The target was a cyclophilin-like domain-containing protein from the Terrabacteria group, possibly a single domain of it, with this sequence: MFLWDMDSIRPLTEKAYEVSTADKITIEANGRIMTATIENNSSAQALLELLRESPITVQMHDYGNFEKVGGLGAALPRNDEEITTEPGDLILYQGNQITIYYDTNTWSFTRLGKIDNITQSELMDILGDGDVTVTFSLHDAQH

The starting design was a helical minibinder of 92 residues: SEEDEEEIEEEIKEKVAMARRILRERFPSPGLAELIEELLEEIEAGLRAVRDELKAAGKTKDEIIDGIEFSAHYGKDGAINILRAVAAALAQ

Predicted structure:
């Protein structure tokens, strides 16, 4: 079975990749850079609109031994649901706090996105213990 | 208003139900079910106290709902602190 269209020199798998590489952001902490894929909901899209104006730097605190949390400085639309977090989850709490989860917590959250290709231990190493300053910005890799 | 009071009551019941699901999933032993229900009764009573305190402080319906939601999980007697206390006791 051919993976190629005779009228196109691009493989079908390459075409699928192009469709799947939509909204992403860059997360910088402690001189390290991560990429996250953003959810397709009104909350996450509002975050992208803020980031189109400027990067957002958040002073984050360790909370509960499962997350880093800080005030976003703006209120975003809420799409709260019962969510059990995983390492790398980006969560909006009560419309105005952004969180990066590195462990499990179940509660009423709005999903914003998830950090790509990261393990719990890698994420905890990047974020470090205690407080961390995190900068969120638009991802610059899509040309 | 009466609609505001209904929304606040619904939030209390919803967050107690969510706390119940969390606690029972983590501690499924039938021997702990009665303890969990007693703790949930204390959570609910605490949420009603939070409601009354925030109303007396002149908070809006949305502020009261958010305070209840926060207290049910992160408060001193919230689900997270109960999870950790019970887990610590069982590890003895």
């Amino acid at each position: 079975m051919f993976l190629w269209d005779m009228d196109s020199i691009r493989p079908l798998t390459e075409k699928a990749y192009e469709v799947s590489t939509a909204d992403k952001i860059t997360i910088e902490a402690n001189g390290r850079i991560m990429t996250a894929t953003i959810e397709n909901n009104s909350s996450a899209q509002a975050l992208l609109e803020l980031l189109r104006e400027s990067p957002i730097t958040v002073q984050m605190h360790d909370y509960g031994n499962f997350e880093k949390v800080g005030g976003l400085g703006a209120a975003l639309p809420r799409n709260d649901e019962e969510i059990t977090t995983e390492p790398g989850d980006l969560i909006l709490y009560q419309g105005n706090q952004i969180t990066i989860y590195y462990d499990t917590n179940t509660w009423s959250f709005t999903r914003l996105g998830k950090i790509d290709n990261i393990t719990q231990s890698e994420l905890m190493d990047i974020l470090g213990d205690g407080d961390v300053t995190v900068t969120f910005s638009l991802h610059d890799a899509q040309h | 208003s009466e609609e505001d009071e209904e929304e606040i009551e619904e939030e209390i019941k919803e967050k107690v139900a969510m706390a119940r699901r969390i606690l029972r999933e983590r501690f499924p032993s039938p021997g702990l079910a009665e303890l969990i229900e007693e703790l949930l009764e204390e959570i609910e009573a605490g949420l009603r106290a939070v409601r009354d305190e925030l109303k007396a402080a002149g908070k809006t319906k949305d502020e009261i709902i958010d305070g209840i939601e926060f207290s049910a999980h992160y408060g001193k007697d919230g689900a997270i602190n109960i999870l950790r206390a019970v887990a610590a006791a069982l590890a003895q």

Every structure and outcome described here was computed rather than measured, so the effects on binding, however reasonable they seem, remain predictions.

The site was a patch of strands and loops rich in aromatic residues, including the target's Tyr63, Phe66, Tyr93, Trp107 and Phe109. From the binder's first helix, Lys15, Met18 and Ile22 lay against Trp107, while Arg21 formed a salt bridge with target Glu82. The binder's third helix supplied the rest, from Asp66, paired with target Arg78, through Glu69, His73 and Tyr74 among the aromatic rings, to Arg84 beside target Gly64. This design was the running best at the outset.

Trial 1 combined A19K, I22A and R84L. The binder's Ala19 had only grazed target Trp107, Ile22 had rested on Thr106 and Trp107, and Arg84 had hydrogen-bonded to the backbone of Gly64. Predicted binding was far weaker, and the variant could not be placed reliably on the target. Lost packing, a lost hydrogen bond or a lysine crowding the tryptophan could each have contributed.

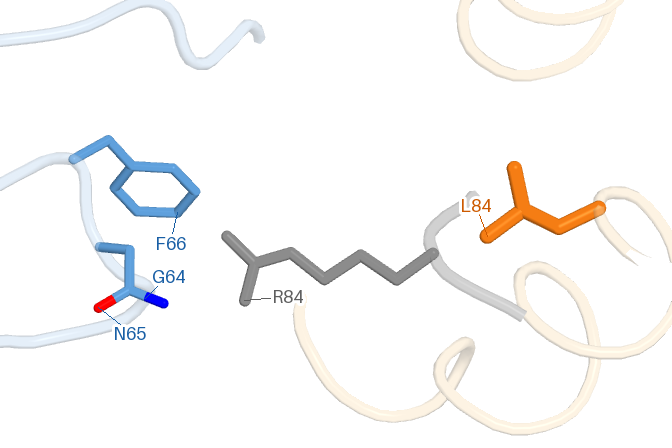
R84L overlaid on the earlier pose, with the old side chain gray, the new one orange, and target Gly64, Asn65 and Phe66 blue. Throughout, dashed lines are the polar contacts of just the one model drawn; the description keeps to bonds found in a majority of the models.

Trial 2 made K15R, D66N and E69R. In the binder, Lys15 had touched target Trp107, Asp66 had paired with Arg78, and Glu69 had hydrogen-bonded to Tyr93, Gln94 and Trp107. The result was a large predicted loss, with no dependable bound arrangement. Removing both carboxylates and adding positive charge near target Arg78 probably suited this area poorly.

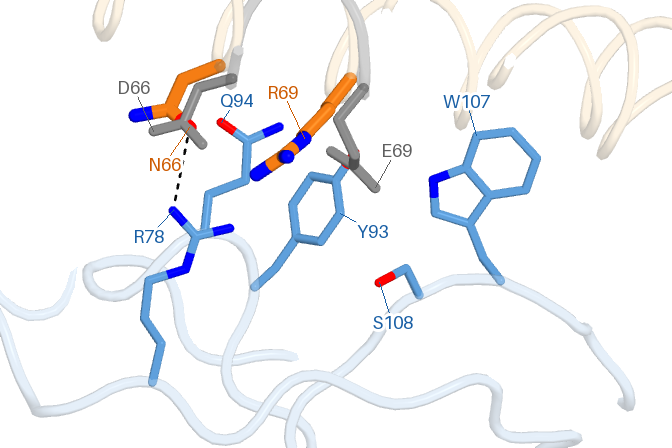
E69R and D66N with target Arg78, Tyr93, Gln94 and Trp107.

Trial 3 introduced E69V, F70L and R84W, replacing the binder's hydrogen-bonding glutamate, a phenylalanine lying against target Tyr93, and the arginine at target Gly64. The modelled interface deteriorated severely, leaving the binder's position uncertain. A valine side chain cannot accept hydrogen bonds and leucine lacks a flat ring, although the bulky tryptophan may have mattered as much.

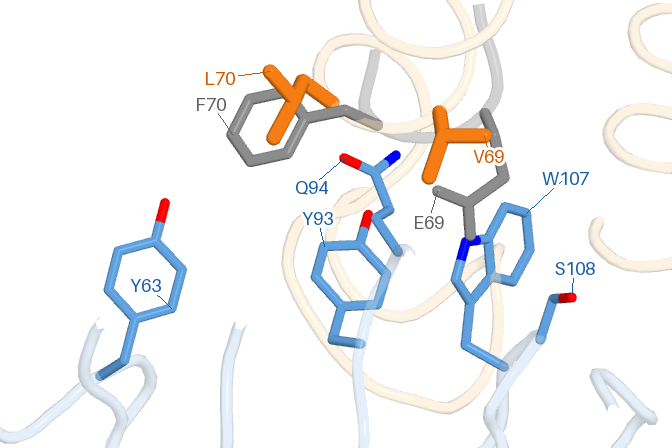
E69V and F70L overlaid on the earlier pose, near target Tyr93, Gln94 and Trp107.

Trial 4 tested D66Q, F70Y and I80P. The original residues had contacted the target's Arg78, Tyr93 and Phe66, respectively. Predicted binding was much weaker, and no convincing complex emerged. Proline was a natural suspect, since it lacks the amide hydrogen that holds a helix together, but the glutamine also removed the charge needed for a salt bridge.

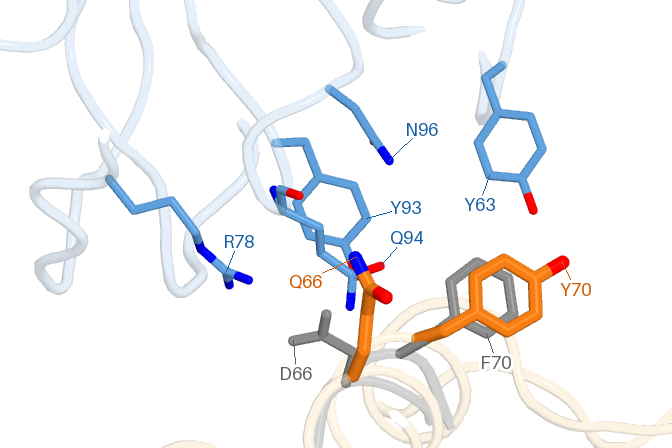
F70Y and D66Q overlaid on the earlier pose, near target Arg78, Tyr93 and Gln94.

Trial 5 brought together I22Y, F70T and R84A. Binder Ile22 had covered target Thr106 and Trp107, Phe70 had met Tyr93, and Arg84 had reached Gly64. The modelled interface deteriorated. The binder shifted, with Tyr22 touching only target Thr106, Thr70 hydrogen-bonding to Gln94, and Ala84 making no lasting contact. New interactions from binder His73 and Lys76 apparently did not offset the losses, which included Glu69's backbone hydrogen bond to target Trp107.

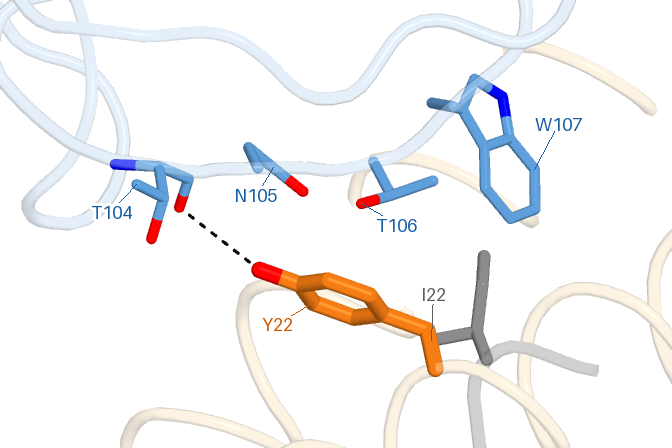
I22Y with target Thr104, Asn105, Thr106 and Trp107.

Trial 6 made R84Y alone, exchanging the arginine that had hydrogen-bonded to the target's Gly64 backbone. A large predicted loss followed, without a trustworthy placement of the binder. In the starting design, this loop seemed to suit a flexible hydrogen-bond donor better than a rigid ring.

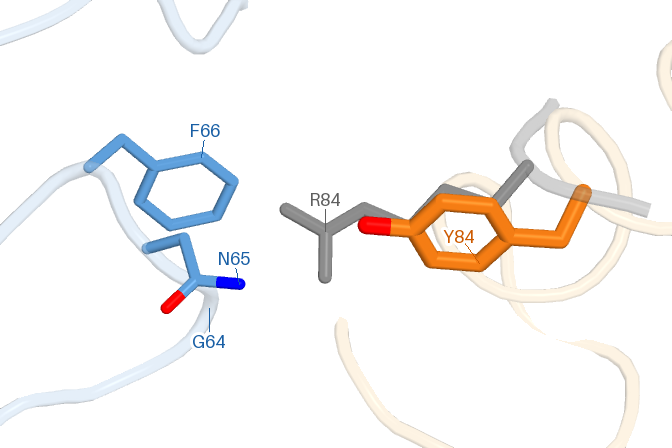
R84Y overlaid on the earlier pose, near target Gly64, Asn65 and Phe66.

Trial 7 installed aromatic residues through K15F, R21Y and D66Y. Binder Lys15 had lain against target Trp107, while Arg21 and Asp66 had formed salt bridges with Glu82 and Arg78. Predicted binding became far weaker, and the complex was too uncertain to yield contacts. The rings presumably could not substitute for the charge pairs.

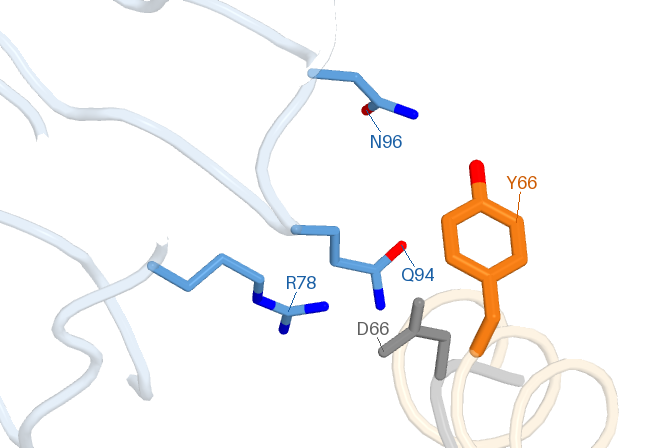
D66Y overlaid on the earlier pose, near target Arg78, Gln94 and Asn96.

Trial 8 combined S71A, Y74R and N81Q. Binder Ser71 and Asn81 had made no persistent target contacts, whereas Tyr74 had sat among target Tyr63, Phe66 and Tyr93 and hydrogen-bonded to Asn105. The modelled interface improved greatly, and all three mutations entered the running best.

Binder Arg74 now lay against target Tyr63, Gln81 hydrogen-bonded to the Gly64 backbone in place of Arg84, and Ala71 stayed out of contact. As the binder shifted, its Arg26 reached the backbone of target Thr104, and its His73 traded a hydrogen bond with Asn105 for one with Tyr93. Glutamine's longer reach, alanine's preference for helices and arginine's flexibility may all have helped, but none was tested alone.

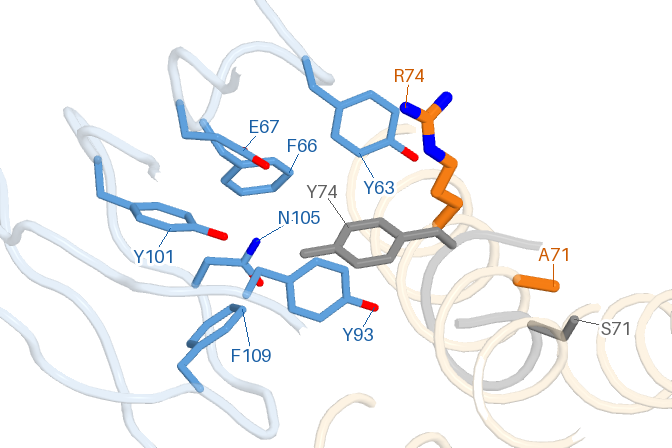
Y74R and S71A with target Tyr63, Phe66, Glu67, Tyr93 and Asn105.

Trial 9 applied E69Y to the new running best, in which Glu69 still hydrogen-bonded to target Tyr93, Gln94 and Trp107. The predicted loss was large. The tyrosine touched the same residues and bonded to the backbone of target Ser108, but the glutamate's hydrogen bonds were gone. Although other contacts appeared elsewhere, extra packing seemed a poor exchange for a carboxylate facing these polar groups.

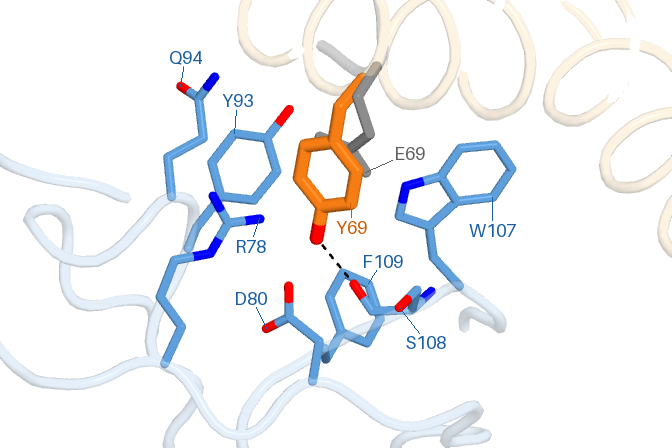
E69Y with target Tyr93, Gln94, Trp107 and Ser108.

Trial 10 made I22M, H73M and R74P. Binder Ile22 had touched target Thr106 and Trp107, and Arg74 had touched Tyr63. Binder His73 had nestled among Tyr93, Trp107 and Phe109, hydrogen-bonding to the tyrosine. Predicted binding was much weaker, with no reliable bound structure. A proline in mid-helix and the removal of the histidine ring were both plausible causes.

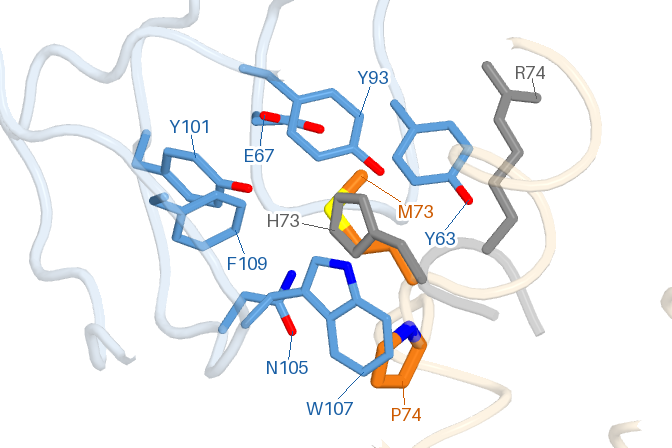
H73M and R74P with target Tyr63, Tyr93, Trp107 and Phe109.

Trial 11 tested R21N, H73L and K76Y. Besides the same histidine, these replaced the salt-bridge partner of target Glu82 and a lysine that had touched target Trp107 and hydrogen-bonded to Asn105 and the Thr106 backbone. The modelled interface deteriorated sharply, and the binder found no well-defined position. Giving up polar interactions on both helices at once may have been too costly.

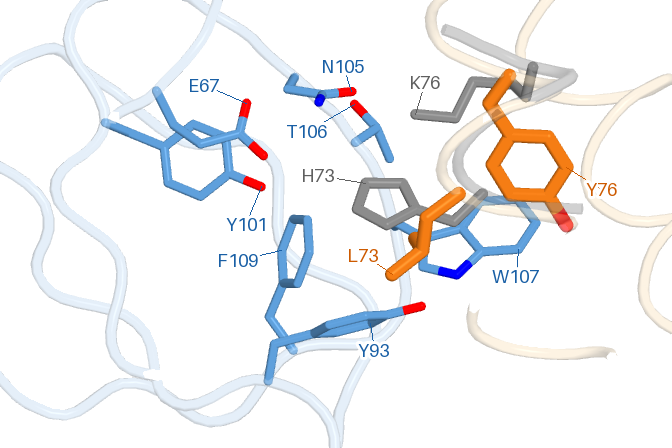
H73L and K76Y overlaid on the earlier pose, near target Tyr93, Asn105, Thr106 and Trp107.

Trial 12, A72M, enlarged an alanine that had rested on target Trp107. Predicted binding was essentially unchanged, and the running best kept Ala72. Methionine touched the same tryptophan, while binder His73 lost its hydrogen bond to target Tyr93. There appeared to be room for a longer side chain, but no new partner for it.

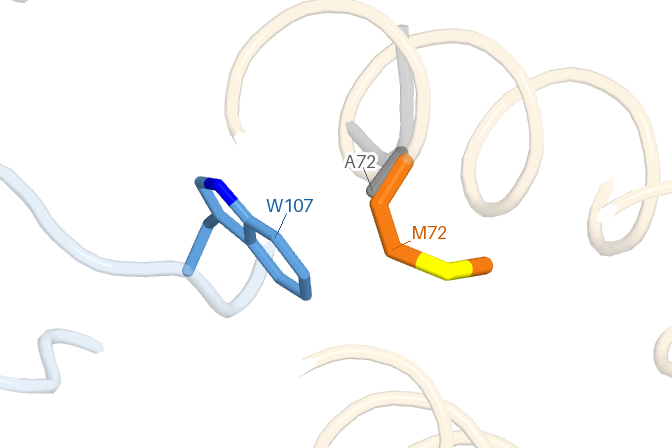
A72M with target Trp107.

Trial 13 made E69V by itself, replacing the carboxylate bonded to target Tyr93, Gln94 and Trp107. Predicted binding was weaker. Valine kept only the packing against Trp107, and farther along the helix binder Asp77 lost contact with target Tyr63 and binder Arg84 lost a salt bridge to Asp103. As with tyrosine, packing apparently could not replace the hydrogen bonds at position 69.

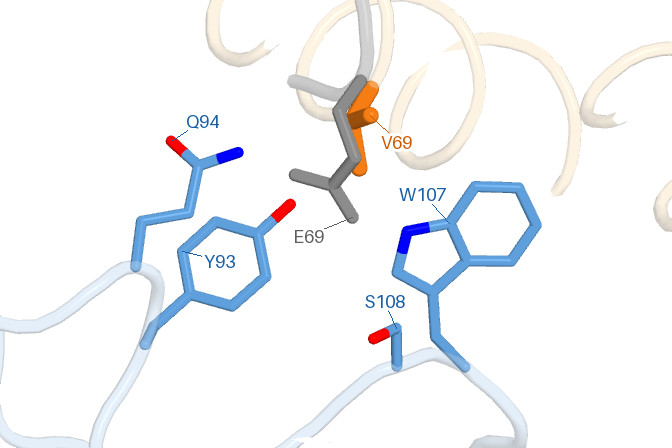
E69V with target Tyr93, Gln94, Trp107 and Ser108.

Trial 14, E69D, shortened that same glutamate, the partner of target Tyr93, Gln94 and Trp107, by one methylene group. This gave a predicted gain and became the running best. Asp69 kept hydrogen bonds to Tyr93 and Trp107, though not to Gln94. The binder's backbone at positions 69 and 70 now also bonded to target Tyr93, while its His73 no longer did. The shorter side chain probably let the helix settle against that tyrosine while preserving the carboxylate that the other replacements lacked.

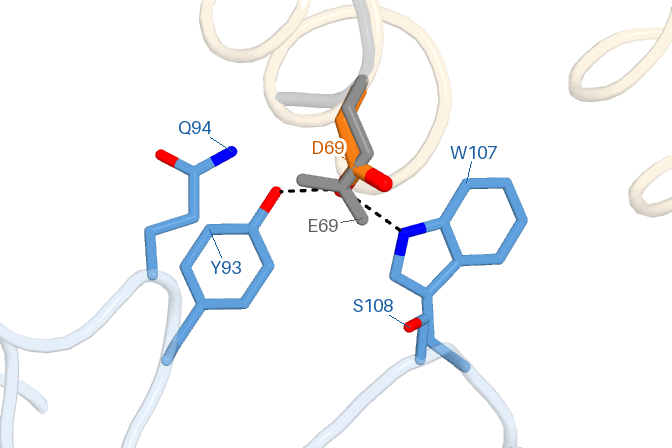
E69D with target Tyr93, Gln94, Trp107 and Ser108.

Trial 15 introduced H73Y where the histidine had fitted among target Tyr93, Trp107 and Phe109. The modelled interface deteriorated so far that no credible arrangement remained. The larger ring was probably too much for this space. The earlier methionine and leucine variants were also consistent with a preference for histidine, though they carried other mutations.

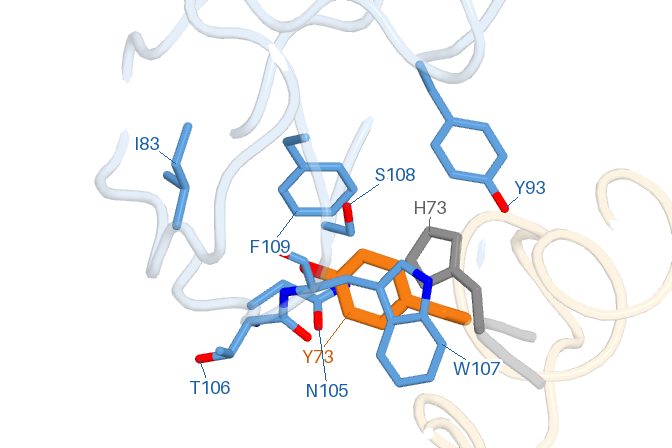
H73Y overlaid on the earlier pose, near target Tyr93, Trp107 and Phe109.

Trial 16, F70Y, added a hydroxyl to the ring that had leaned on target Tyr93. Predicted binding stayed about level, so Phe70 was retained. Tyrosine preserved both the packing and the backbone hydrogen bond, and its hydroxyl seemed to find nothing useful to do. This suggested that the loss in trial 4 came from the accompanying mutations, although that trial used an earlier design.

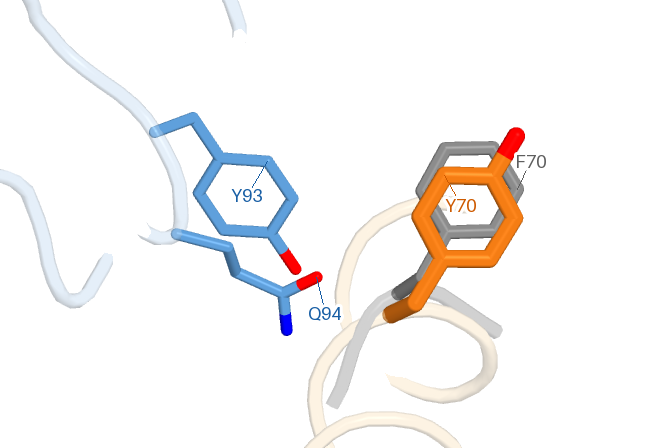
F70Y with target Tyr93 and Gln94.

Trial 17 combined R21E, D66S and R74N. In the running best, Arg21 paired with target Glu82 and Asp66 with target Arg78, while Arg74, still against Tyr63, by now also paired with target Glu67. The outcome was a predicted loss. Binder Glu21 made no stable contact, Ser66 kept only a backbone hydrogen bond to target Gln94, and Asn74 touched and hydrogen-bonded to Tyr63. The missing salt bridges were a likely cause, along with the loss of binder Asp69's backbone bond to target Tyr93.

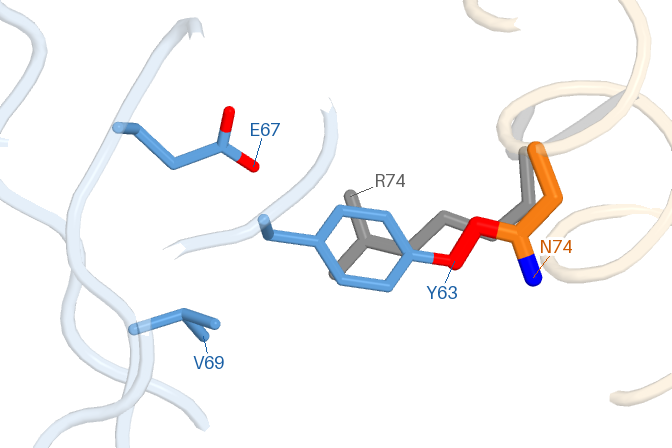
R74N with target Tyr63, Glu67 and Val69.

Trial 18 made R26M, D66S and R74M. Binder Arg26 had hydrogen-bonded to the target's Thr104 backbone, and Asp66 and Arg74 had paired with Arg78 and Glu67. Predicted binding was weaker. Binder Met26 lost touch with the target, Ser66 again held only its backbone bond, and Met74 preserved the contacts with target Tyr63 but not the salt bridge. Binder Asp69 and His73 also lost interactions with target Tyr93. Methionine approximates arginine's length without its charge, which again hinted that charge mattered, though no mutation was isolated.

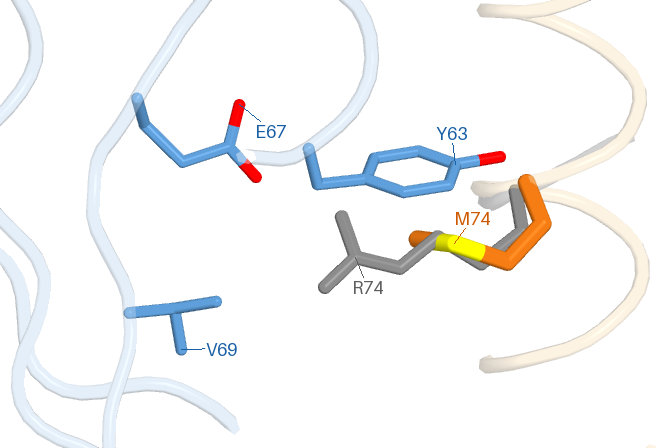
R74M with target Tyr63, Glu67 and Val69.

Trial 19 tested M18N, at a methionine that had spanned target Glu82, Trp107 and Ser108. There was no appreciable predicted gain or loss, and Met18 stayed. Asparagine merely brushed Trp107, so the contacts did not explain the even result, unless the methionine's packing had contributed little.

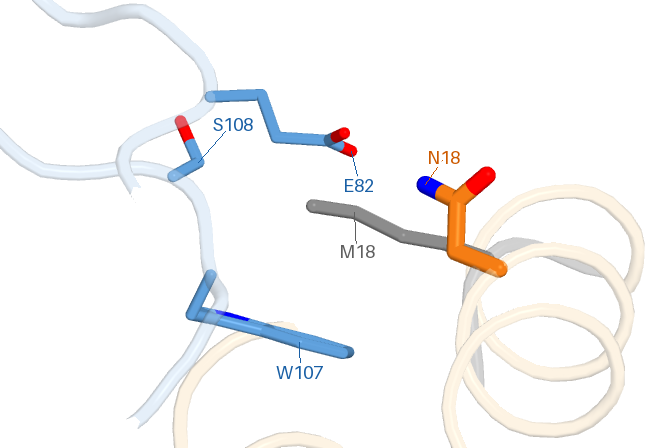
M18N with target Glu82, Trp107 and Ser108.

The best design overall came from trial 14 and carried E69D, S71A, Y74R and N81Q. Its interface was modelled with confidence, and its predicted binding was far stronger than that of the starting design. Its sequence was: SEEDEEEIEEEIKEKVAMARRILRERFPSPGLAELIEELLEEIEAGLRAVRDELKAAGKTKDEIIDGIDFAAHRGKDGAIQILRAVAAALAQ

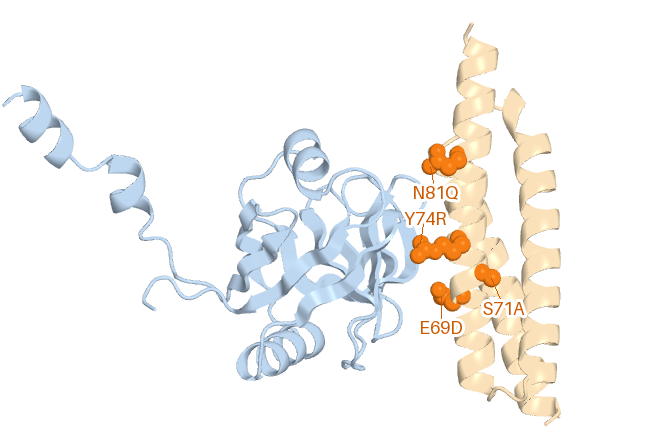
The whole final complex, with the target pale blue, the binder pale orange, and side chains that differ from the start as orange spheres.

For this target, the predictions favored a third helix fitted closely against the target's Tyr93 and Trp107. The clearest evidence, from single mutations, supported a carboxylate at binder position 69, preferably aspartate, and histidine over tyrosine at 73. Position 70 accepted phenylalanine or tyrosine, 72 alanine or methionine, and 18 methionine or asparagine.

Around that center, the predictions favored charged and polar partners, although this evidence came mostly from grouped mutations. Binder Arg21, Asp66 and Arg74 matched target Glu82, Arg78 and Glu67. The long hydrogen-bond donors Arg26, Lys76 and Gln81 reached the target's backbone, and binder Ile22 and Ile80 covered target Trp107 and Phe66. The changes to avoid, by these predictions, were removing the acid at 69, enlarging the ring at 73, giving up several salt bridges together, placing proline in the third helix and, at least in the starting design, putting an aromatic ring at 84.